# Nanobody design against 7,8-dihydroneopterin aldolase

The target is 7,8-dihydroneopterin aldolase from Verrucomicrobiota: MFSRKNRTADLILVEELELRSRIGITEEERAEPQRLTVSLELEPARSLSGLGDDLAATVDYFRVCEAVKQLAAERPRSLLETLAEEIAQLILGKFAVCGVTVEVRKYILPDTRWVAVRLRRPE

The starting nanobody, numbered sequentially along its chain, is: QVQLQESGGGLVQAGGSLRLSCAASGSNFRIKSTGWYRQAPGKQRELLASIFIRGTKLYADSVKDRFTISRDNAKNTVYLQINSLKPEDTAVYYCNSHIMDAEGYVDEYWGQGTQVTVSS

All structures and binding effects described here come from computation rather than measurement.

## Design 1: V106A

Of the starting design and its V106A variant, the starting design is predicted to be the better binder by far, so it remains the running best. V106, in CDR3, rests against the target's loop residues F95 and A96. With alanine there, no reliable bound structure emerges. Valine's branched side chain probably supplies hydrophobic contact that a lone methyl group cannot.

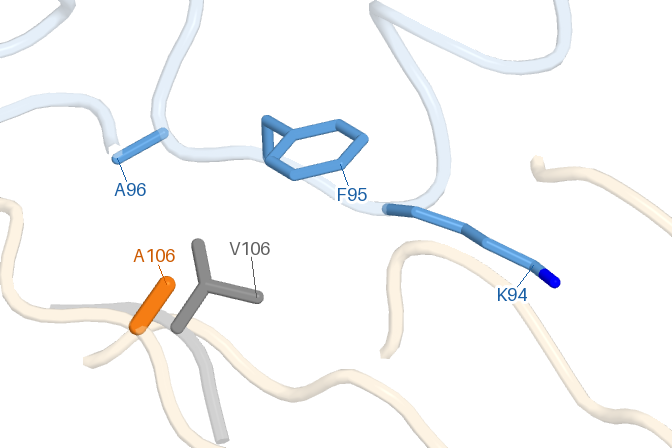
V106A beside target K94, F95 and A96, with the old side chain in gray, the new one in orange and target residues in blue. Here and below, any dashes link polar atoms that lie close in one sampled model; the text goes by what most predictions agree on, which may be fewer bonds.

## Design 2: G104L

The predicted consequence of G104L is stronger binding. G104, in CDR3, has no side chain and only grazes the target's A45, R46 and A96. Leucine reaches target K5 and R46. Although both are charged at their tips, their long carbon stems offer a plausible resting place for a nonpolar group. L104 joins the running best.

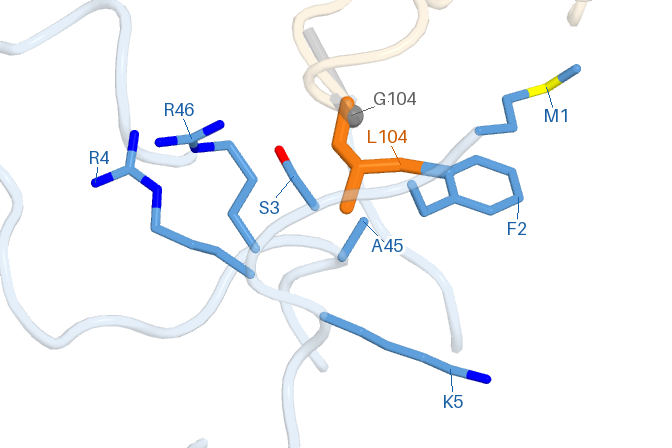
G104L with target residues M1 through K5, A45 and R46.

## Design 3: T56F

According to the structural model, T56F greatly increases binding. In CDR2, T56 contacts only Q89 on a target helix, whereas phenylalanine also covers neighbouring E85 and E86. The gain likely comes from a larger nonpolar side chain lying across the carbon portions of these polar residues. F56 is carried forward.

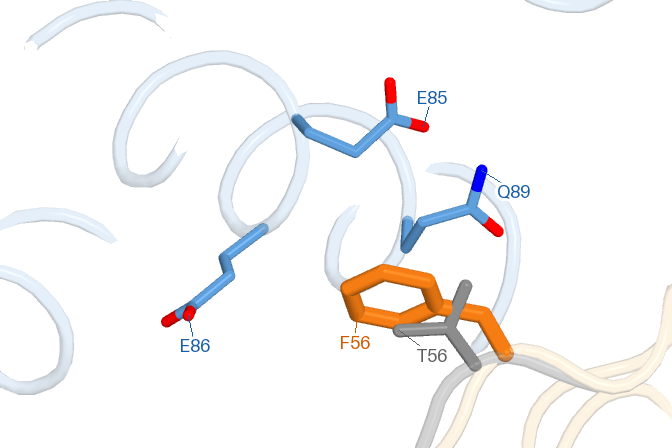
T56F with target E85, E86 and Q89.

## Design 4: L104H

In the L104H variant, predicted recognition of the target is poorer than in the running best. Histidine keeps the contact with target R46 and meets A45, but gives up K5. Its polar ring seems less suited than leucine to the stems of these basic residues. L104 stays.

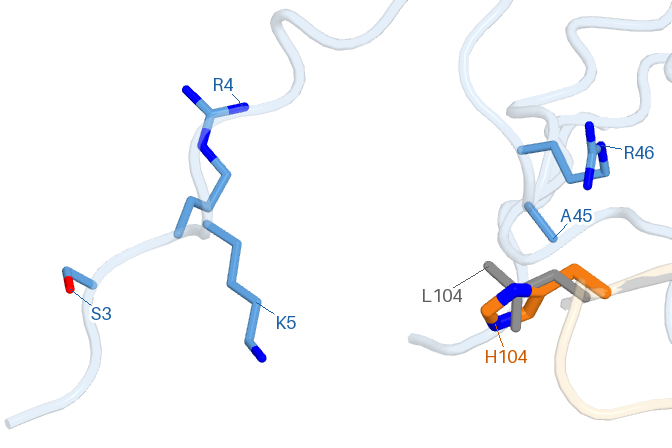
L104H with target S3, R4, K5, A45 and R46.

## Design 5: L58D

Swap in L58D and the nanobody is expected to bind more weakly. L58, in CDR2, leans against target E86. Aspartate puts a negative charge close to that glutamate, and the binder's F56 also loses contact with target E85. Repulsion in place of nonpolar contact is the likely cause, and leucine is retained.

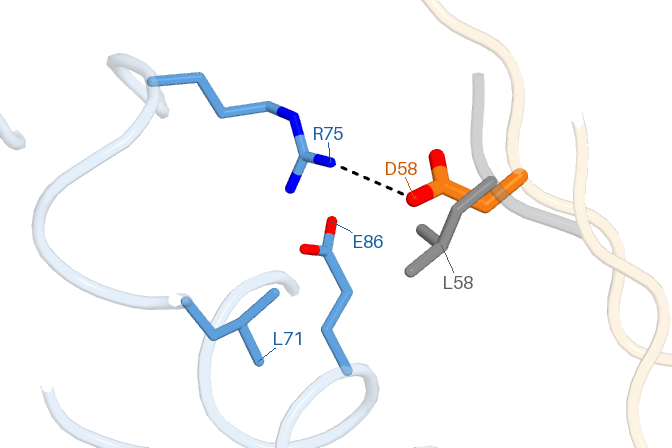
L58D with target L71, R75 and E86.

## Design 6: M100W

Between the running best and the M100W variant, the model strongly favors the running best. M100, in CDR3, only brushes target A45, yet tryptophan here leaves the complex without a dependable predicted arrangement. The bulky, rigid indole may not fit or may disturb the loop, though the contacts cannot settle this. M100 is kept.

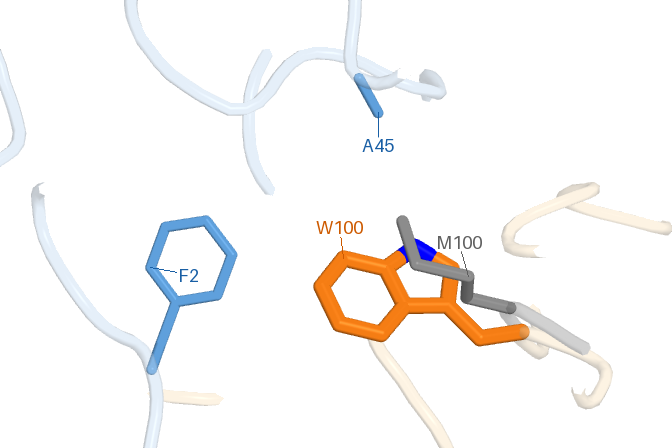
M100W with target F2 and A45.

## Design 7: F56R

F56R brings a large predicted loss of binding. Arginine might seem a natural partner for the target's E85 and E86, but it forms no salt bridge in the model, touching E85 and Q89 while losing E86. Elsewhere, binder F52 leaves target L90 and binder M100 meets target F2. Position 56 apparently benefits more from nonpolar coverage than from an opposite charge, and F56 remains.

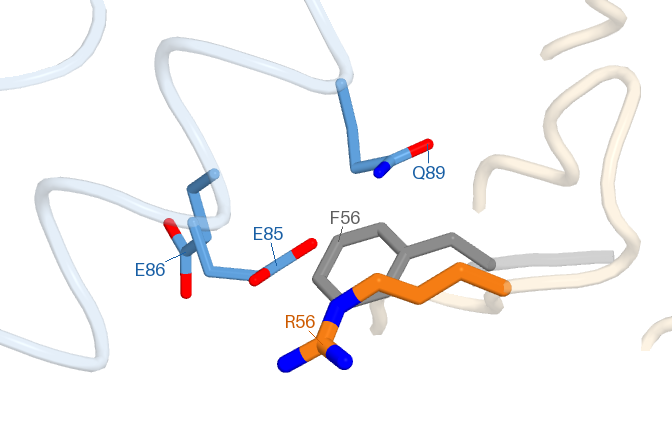
F56R with target E85, E86 and Q89.

## Design 8: Y105W

In the model, Y105W decreases binding to the target. Y105, in CDR3, lies against target R46 and the helical residues A56 and A57. Tryptophan touches the same residues, so the contacts do not explain the loss. The running best keeps tyrosine.

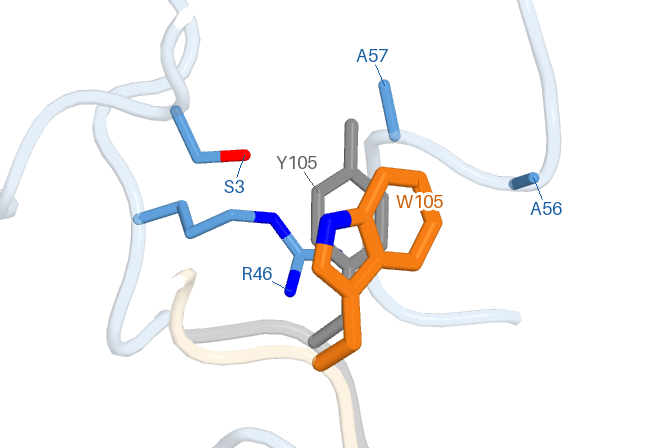
Y105W with target S3, R46, A56 and A57.

## Design 9: Y105F

Predicted recognition by the Y105F variant roughly equals that of the running best. Without the hydroxyl, the ring still meets target R46 and A56 but no longer A57, and binder F52 loses contact with target L90. Together with the tryptophan result, this suggests that a six-membered ring suits the site, with or without a hydroxyl. As nothing is gained, Y105 stays.

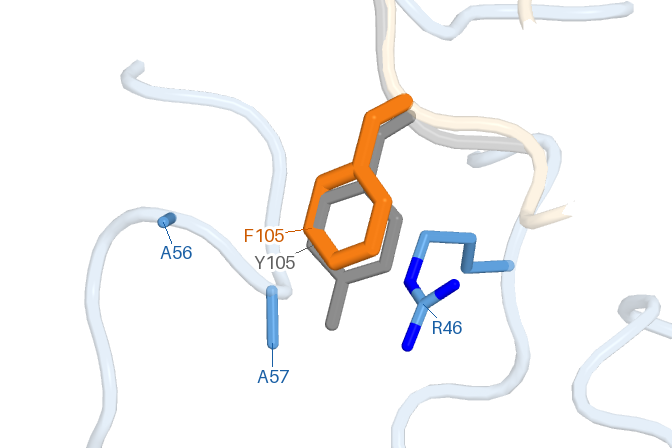
Y105F with target R46, A56 and A57.

## Design 10: R54Q

With R54Q swapped in, the nanobody becomes a stronger predicted binder. In the running best, R54 of CDR2 makes only glancing contact with target P122. Glutamine hydrogen-bonds to target Q89 and settles against L92 and P122, while binder K32 gains a hydrogen bond to the backbone of target V97. The shorter, neutral amide appears to fit this partly polar, partly hydrophobic spot better. Q54 is carried forward.

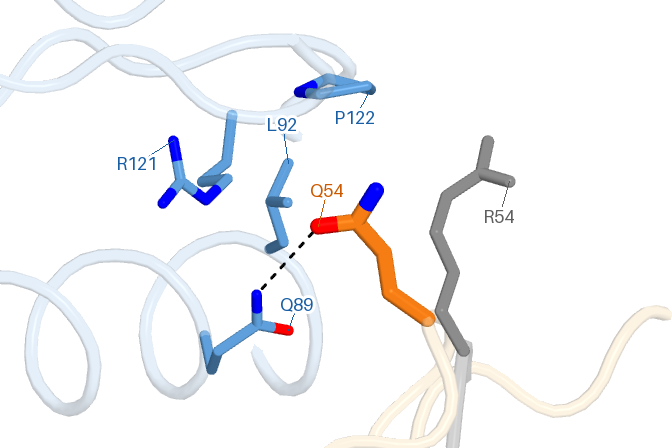
R54Q with target Q89, L92, R121 and P122.

## Design 11: Y105F alongside Q54

Of the updated running best and its Y105F variant, neither is clearly the better predicted binder. In this background Y105 hydrogen-bonds to target R46. Phenylalanine loses that bond and the A57 contact but remains against target R46 and A56. The ring therefore seems to matter more than the hydrogen bond. Tyrosine is again retained.

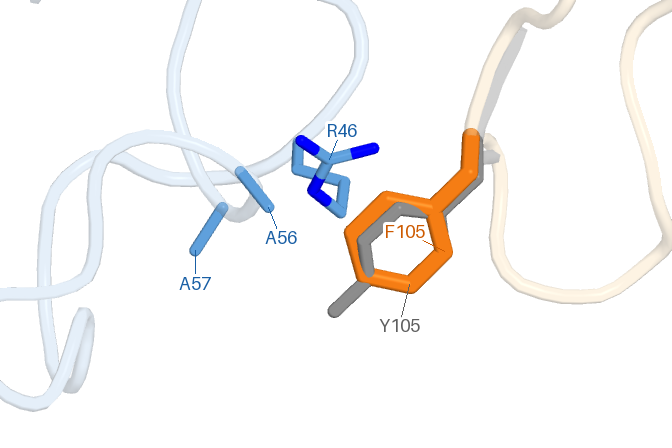
Y105F with target R46, A56 and A57.

## Design 12: F52I

The computed consequence of F52I is weakened binding. F52, in CDR2, contacts Q89 and L90 on the target helix. Isoleucine keeps Q89 but trades L90 for G93, and binder Q54 loses contact with target L92. Both side chains are hydrophobic, so the flat ring's shape or size is probably what counts. F52 stays.

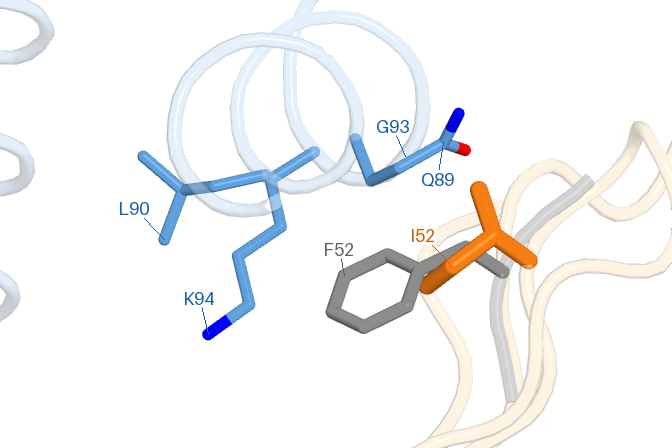
F52I with target Q89, L90, G93 and K94.

## Design 13: I53F

The structural model indicates that I53F reduces binding. I53, in CDR2, sits against target L92, which the larger phenylalanine scarcely reaches. Binder Q54 also loses L92, although binder F52 gains target G93. Isoleucine's compact branch appears to match this leucine better than a ring does, and it is kept.

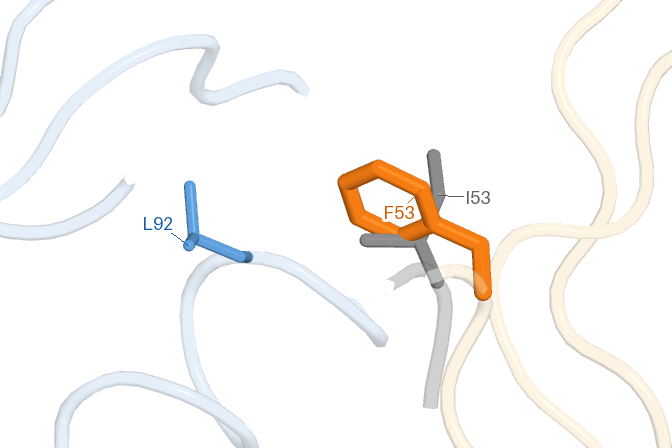
I53F with target L92.

## Design 14: S33T

The S33T variant is predicted to recognize the target less well than the running best. S33, in CDR1, touches target G93 and hydrogen-bonds to its backbone. Threonine preserves both interactions and adds contact with target K94, so the contacts give no clear reason for the decline. Its extra methyl may crowd a close approach to the backbone. Serine remains.

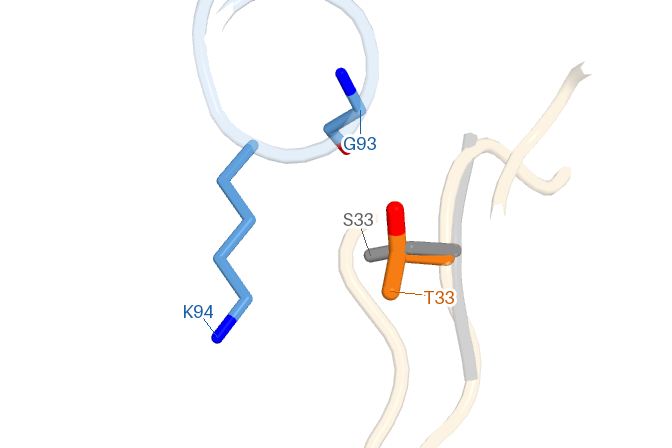
S33T with target G93 and K94.

## Design 15: F56M

Swap in F56M and the nanobody is expected to bind much like the running best. Methionine covers target E86 and Q89 but not E85. Binder Q54 gains close contact with target Q89 while losing L92, and binder K32 loses its hydrogen bond to target V97. Set beside threonine and arginine, this suggests that position 56 needs a sizeable nonpolar side chain, which need not be aromatic. F56 is retained.

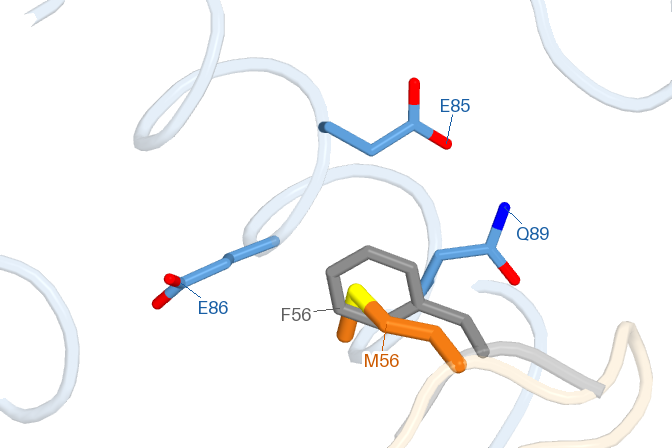
F56M with target E85, E86 and Q89.

## Design 16: H98Y

Between the running best and the H98Y variant, the model has no real preference. Histidine and tyrosine at this CDR3 position both lie against target K94, suggesting that either ring can accompany the lysine's stem. H98 stays.

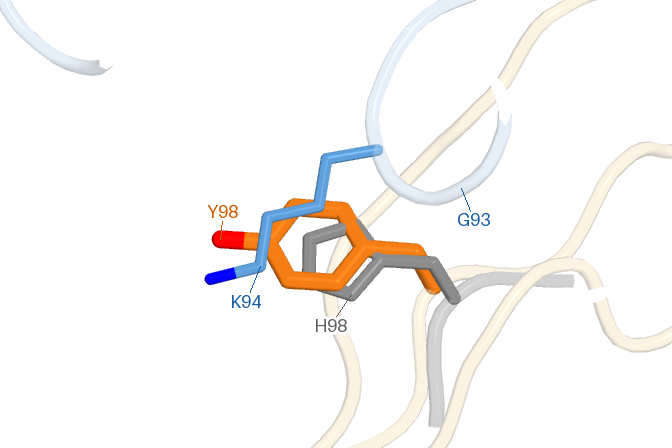
H98Y with target G93 and K94.

## The resulting nanobody

The best design overall combines G104L, T56F and R54Q. It has a confidently modelled interface and is predicted to bind far better than the starting design.

Its sequence is: QVQLQESGGGLVQAGGSLRLSCAASGSNFRIKSTGWYRQAPGKQRELLASIFIQGFKLYADSVKDRFTISRDNAKNTVYLQINSLKPEDTAVYYCNSHIMDAELYVDEYWGQGTQVTVSS

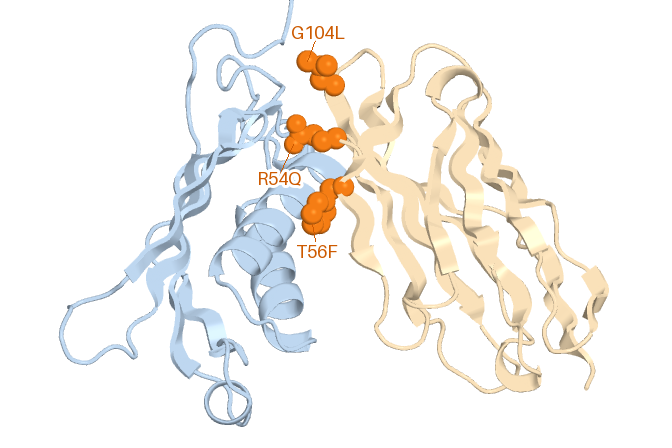
The whole final complex, with the target in pale blue, the binder in pale orange and the side chains that differ from the start as orange spheres.

## What this target wants from a binder

Along the target helix from E85 to K94, the predictions favor nonpolar coverage, even over charged residues. On the binder, that means phenylalanine at 52, isoleucine at 53, phenylalanine or methionine at 56 and leucine at 58. Glutamine at 54 adds a hydrogen bond to target Q89. Binder K32 and S33 hydrogen-bond to the target backbone, with serine preferred over threonine at 33.

In CDR3, the predictions favor leucine at 104 against target K5 and R46, tyrosine or phenylalanine at 105 against R46 and A56, and valine at 106 against F95 and A96. Position 98 accepts histidine or tyrosine. The backbone of binder E103 also hydrogen-bonds to target R46, though neither E103 nor K32 is varied here.

The largest predicted losses come from shrinking binder V106 to alanine, placing tryptophan at 100 and putting arginine at 56. The predictions also discourage a negative charge at 58 beside target E86, histidine at 104, isoleucine at 52, and extra bulk at 33, 53 or 105.